The target is a DUF3006 domain-containing protein from Planococcaceae.

Target sequence: MKAGYYKVKTLDKRTALLVSLEDSAEQYTYPAADFTHDVNKGDTVEVWQEGTRWRTKYVEEKTRSISSHTKDFMKRMMDQE

Starting nanobody (VHH), numbered sequentially along the chain: QLQLQESGPGLVKPSETLSLTCTVSGGSPSIAVINSGWIRQPPGKGLEWIGWIDLTGETYYNPSLENRVTISVDTSKNQFSLKLSSVTAADTAVYYCAREYLDLRTDDIFVVRGQGTLVTVSS

All structures and binding effects described here are computed predictions rather than measurements.

N35H leaves predicted binding about where it starts. In the binder's CDR1, Asn35 lies against target Phe73, whereas histidine lies against target Thr70. Trading one neighbour on the helix for another may explain the even result, and the starting design remains the running best.

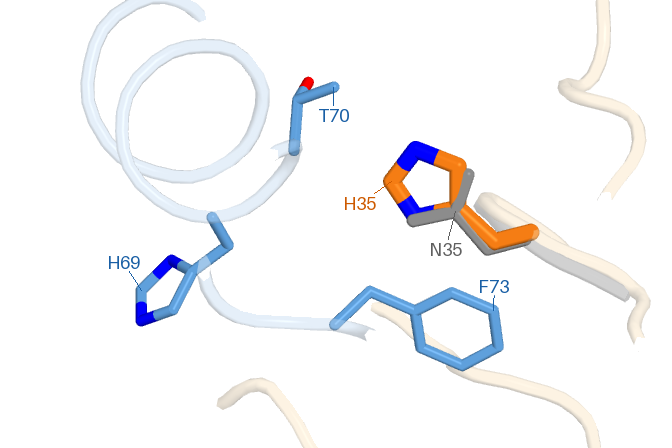
N35H near target His69, Thr70 and Phe73, with the old side chain gray, the new one orange and target residues blue. Only one of the repeated predictions is pictured each time, with dashes for its possible hydrogen bonds; the text follows the consensus of the predictions, so the two can differ.

E100K+I109V, both in CDR3, has a strongly negative predicted effect. Binder Glu100 rests on target Phe73 and forms a salt bridge with Arg76, while binder Ile109 meets target His69. The variant cannot be placed reliably on the target. Repulsion between the new lysine and target Arg76 is plausible, though this comparison does not separate the substitutions.

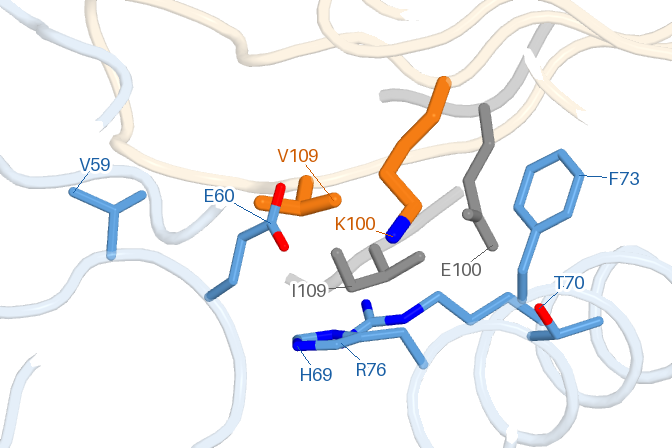
E100K+I109V, with target residues including His69, Phe73 and Arg76.

V33H+I109V is a better predicted binder and becomes the running best. In CDR1, Val33 has no consistent partner, and histidine only grazes target Ser24. The smaller Val109 keeps the contact with target His69, which binder Glu100 now also reaches. Packing around that histidine may improve, but either substitution could be responsible.

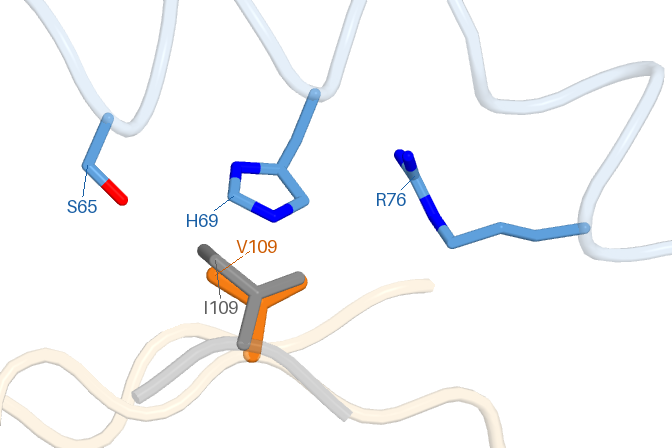
I109V beside target Ser65, His69 and Arg76.

With H33V+E100G the predicted effect is positive, so Gly100 and the restored Val33 are carried forward alongside Val109. The faint contact with target Ser24 disappears. Glycine gives up the salt bridge to target Arg76 and only brushes His69 and Phe73, so the contacts do not explain the gain. This design differs from E100K+I109V only at position 100, where the predictions therefore clearly prefer glycine to lysine.

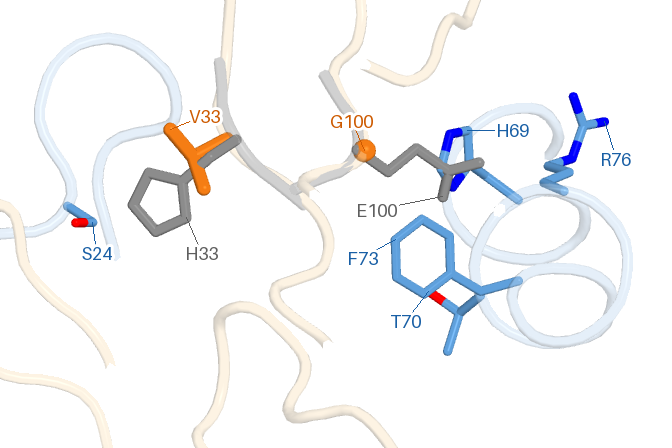
H33V+E100G, with target Ser24, His69, Phe73 and Arg76 among the residues drawn.

T56N+L104D is a far poorer predicted binder. In the running best, Thr56 of CDR2 sits against target Lys7 and Lys9. Leu104 of CDR3 nestles among target Leu21, Glu22 and Lys62, with a backbone hydrogen bond to the last. No dependable arrangement emerges for the variant. Aspartate would remove nonpolar surface and bring negative charge near target Glu22, although the asparagine may also contribute.

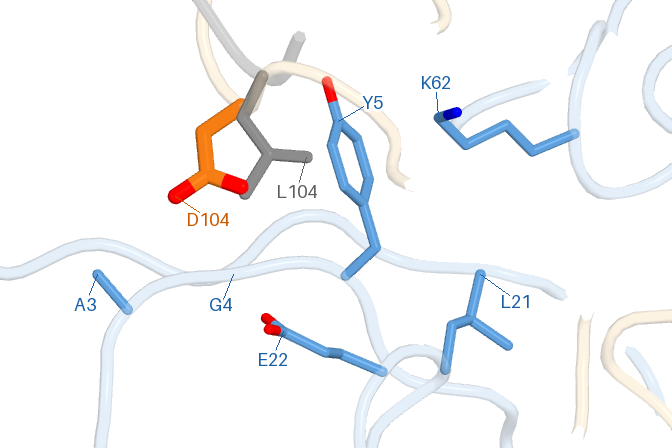
L104D among target residues including Tyr5, Leu21, Glu22 and Lys62.

The predicted effect of L55N+V109P is strongly negative. Leu55 in CDR2 covers target Lys7, Val19 and Leu21, and asparagine replaces that packing with a hydrogen bond to the Leu21 backbone. Proline at binder position 109 meets target Arg76 instead of Ser65 and His69. Elsewhere, binder Asp54 gains a salt bridge to target Lys7, but binder Ala32, Ile34 and Trp49 lose target Leu21, Ile66 and Met78, respectively. The new polar interactions appear to be poor compensation for the lost hydrophobic packing.

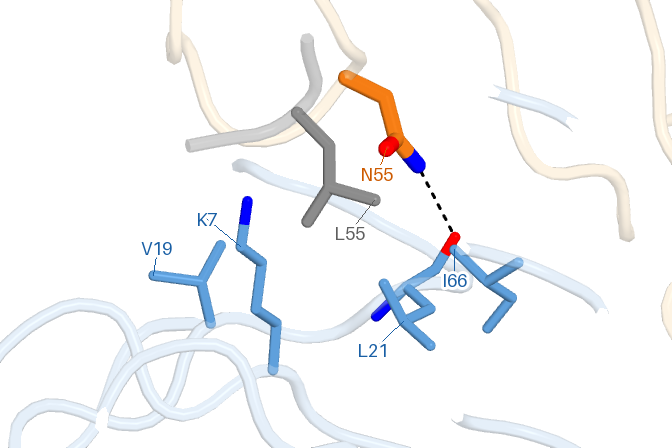
L55N beside target Lys7, Val19, Leu21 and Ile66.

N35E+W52T is a poorer predicted binder than the running best. Binder Asn35 by now hydrogen-bonds to target Thr70 and lies against Thr70 and Phe73, all of which glutamate preserves. In CDR2, Trp52 spans target Phe73, Met74 and Met77, while threonine reaches only Phe73, and binder Trp49 also loses target Met78. Reduced coverage of this hydrophobic helix face is the likelier cause, and new contacts with target Glu61 and Gln80 do not make up for it.

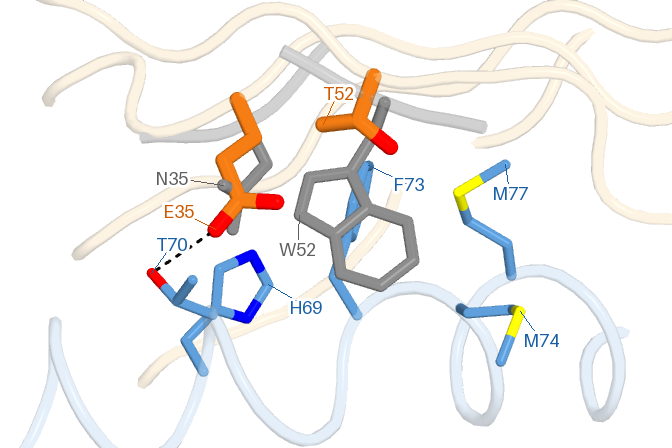
N35E+W52T along target His69, Thr70, Phe73, Met74 and Met77.

L55Y+D107G has a large negative predicted effect. It alters both the leucine that fits against target Lys7, Val19 and Leu21 and the CDR3 aspartate that makes a salt bridge to target Lys62 and a backbone hydrogen bond to Ser65. The modelled complex is too uncertain to read. Tyrosine may be too bulky for the site, and glycine removes a charge partner while possibly loosening the loop.

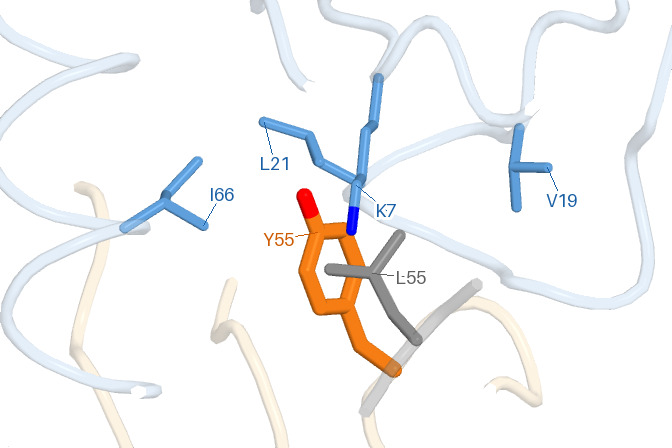
L55Y with target Lys7, Val19, Leu21 and Ile66.

For G100Q+D107N the predicted effect is roughly neutral, and the running best stays. Binder Gln100 leans on target Phe73 and hydrogen-bonds to the His69 backbone. Binder Asn107 exchanges the salt bridge with target Lys62 for a hydrogen bond and touches Glu61, while binder Val109 gains a backbone hydrogen bond to target Arg76. Neutral amides thus seem acceptable at both positions, at least together.

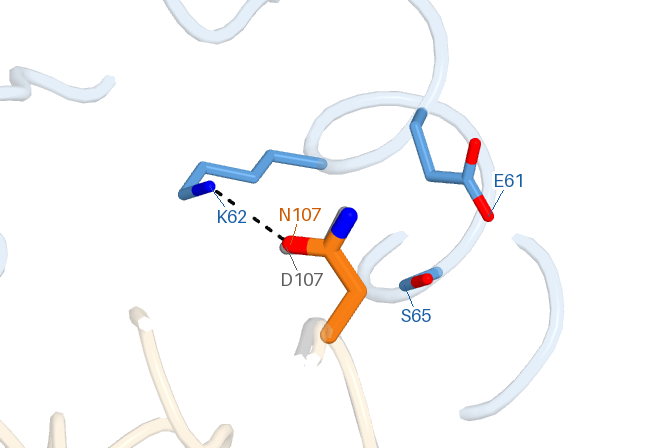
D107N beside target Glu61, Lys62 and Ser65.

L102N+F110M, both in CDR3, gives a much poorer predicted binder. Leu102 ordinarily lies against target Lys62 and Ile66, whereas binder Phe110 only skims target His69. The variant has no trustworthy placement. Putting a polar amide where leucine meets nonpolar surface is the more obvious suspect, but the phenylalanine could matter for loop shape.

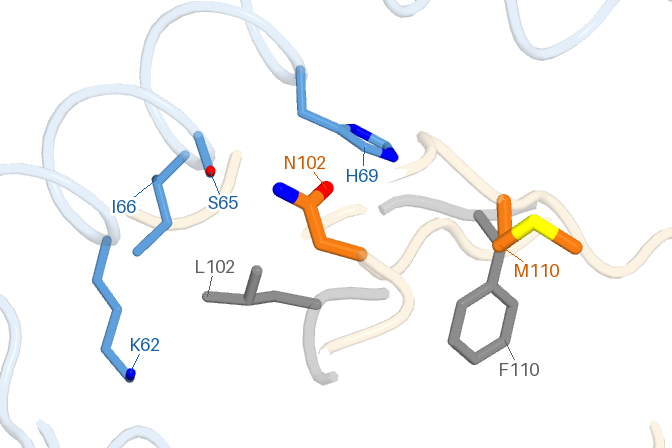
L102N+F110M laid onto the earlier design's pose, near target Lys62, Ser65, Ile66 and His69.

I34T has a positive predicted effect and joins Gly100 and Val109 in the running best. In CDR1, isoleucine touches target Ile66, while threonine instead hydrogen-bonds to target His69. CDR2 contacts shift as well: Asp54 gains target Thr70, binder Leu55 loses target Val19, and binder Thr56 moves from target Lys7 and Lys9 to Lys41. The gain belongs to this substitution, plausibly because threonine keeps a branched shape while offering the histidine a hydroxyl, though the wider adjustment may also help.

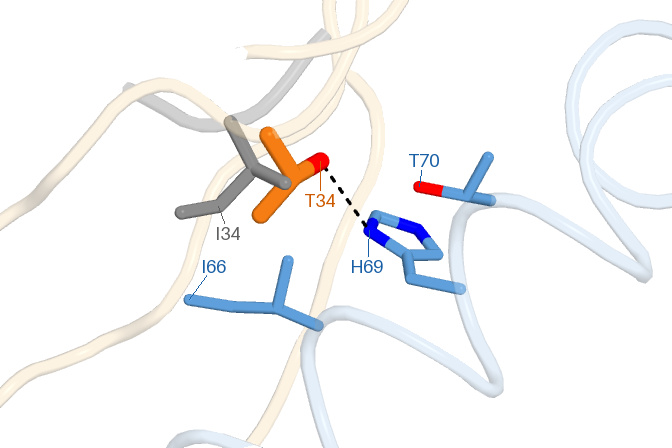
I34T beside target Ile66, His69 and Thr70.

I31V is a far poorer predicted binder. Ile31 in CDR1 makes only glancing contact with target Leu21, yet shortening it by a single carbon leaves the complex without a reliable arrangement. Its target contacts do not account for this; a role in supporting the loop is one possibility.

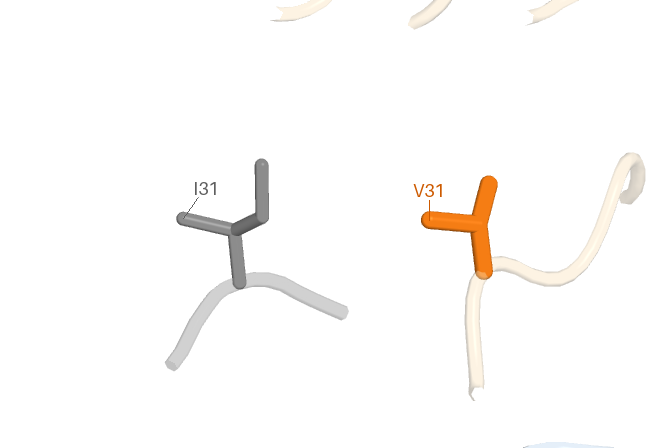
I31V laid onto the earlier design's pose, with no target residue close enough to be drawn.

P29Q+A32W, both in CDR1, has a strongly negative predicted effect. Glutamine loses the proline's light touch on target Glu22. Binder Ala32 contacts target Leu21, and tryptophan extends to Tyr5 and Glu22 as well, but binder Leu104 loses its packing against target Glu22 and Lys62. The large ring may compete with CDR3 for the same patch.

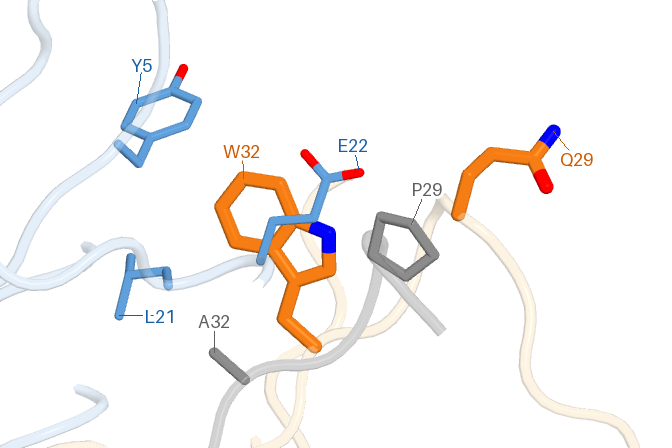
P29Q+A32W near target Tyr5, Leu21 and Glu22.

P29D+G37N, also in CDR1, is a much poorer predicted binder. Aspartate, like proline, scarcely reaches target Glu22. Binder Gly37 just skirts target Phe73 and Met77, and asparagine rests directly on Phe73. Although some contacts form elsewhere, binder Asn35 loses its hydrogen bond and packing with target Thr70, and binder Trp49 loses target Met78. A side chain at position 37 may disturb how the helix sits, or the loop may need its proline.

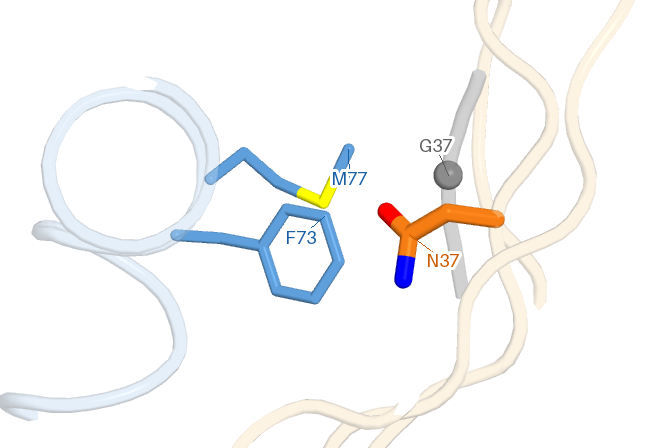
G37N beside target Phe73 and Met77.

For S36D+L55M the predicted effect is large and negative. Position 36 in CDR1 stays at the fringe of target Phe73 with either residue. Binder Leu55 now lies against target Lys7 and Ile66, with a backbone hydrogen bond to Lys7, whereas methionine contacts target Leu21 instead. Binder Thr34 loses its hydrogen bond to target His69, and binder Asn35 switches its own from target Thr70 to His69. Either substitution could drive this rearrangement.

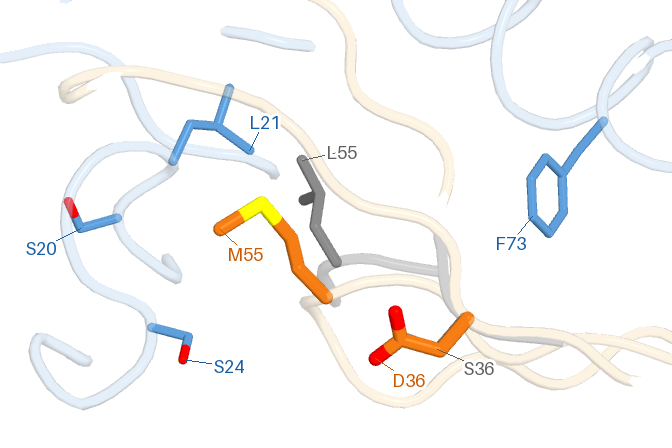
S36D+L55M, with the old binder laid onto the new pose, near target Ser20, Leu21, Ser24 and Phe73.

L102K makes a far poorer predicted binder. The CDR3 leucine packs against target Lys62 and Ile66, and with lysine no credible complex is obtained. A positive charge next to target Lys62 is probably unfavourable. Loss of hydrophobic packing would fit both this result and the earlier variant carrying asparagine here.

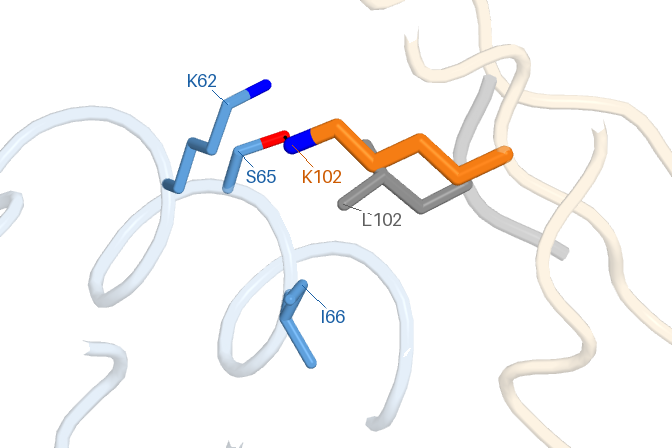
L102K beside target Lys62, Ser65 and Ile66.

The best design overall carries I34T+E100G+I109V. It is a far better predicted binder than the start, and its interface is modelled with confidence.

Final sequence: QLQLQESGPGLVKPSETLSLTCTVSGGSPSIAVTNSGWIRQPPGKGLEWIGWIDLTGETYYNPSLENRVTISVDTSKNQFSLKLSSVTAADTAVYYCARGYLDLRTDDVFVVRGQGTLVTVSS

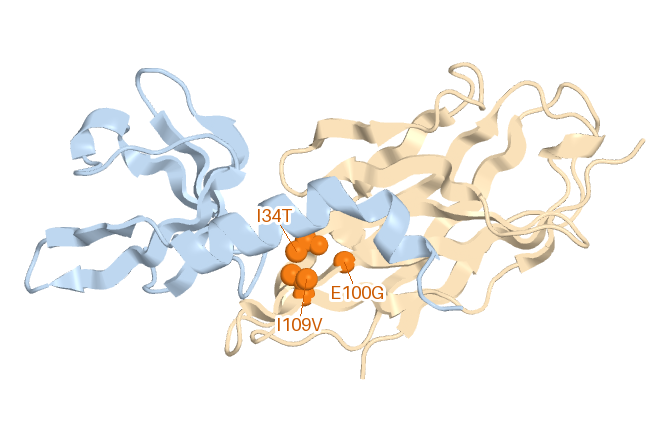
The whole final complex, with the target pale blue, the binder pale orange and the side chains that differ from the start as orange spheres.

The predictions favor broad hydrophobic coverage of target Phe73, Met74, Met77 and Met78. Binder Trp49 and Trp52 supply large aromatic surfaces there, supported by Ile39, Leu47, Ala98 and Val111. They also favor leucines at binder positions 55, 102 and 104, against the patch formed by target Lys7, Leu21, Glu22, Lys62 and Ile66. Between these regions, small polar side chains suit the target, with binder Thr34 and Asn35 hydrogen-bonding to target His69 and Thr70. Valine serves at binder position 109, as do glycine at 100 and aspartate at 107, with glutamine and asparagine together an equivalent pair. A salt bridge to target Arg76 appears dispensable.

The predictions disfavor lysine at binder positions 100 and 102, and valine in place of Ile31. With less certainty, because the substitutions come in pairs, they also argue against replacing binder Leu55 or Pro29, charging position 104, shrinking Trp52, or enlarging Ala32 or Gly37. New contacts are generally not favored when they come at the cost of the existing hydrophobic packing across these two patches.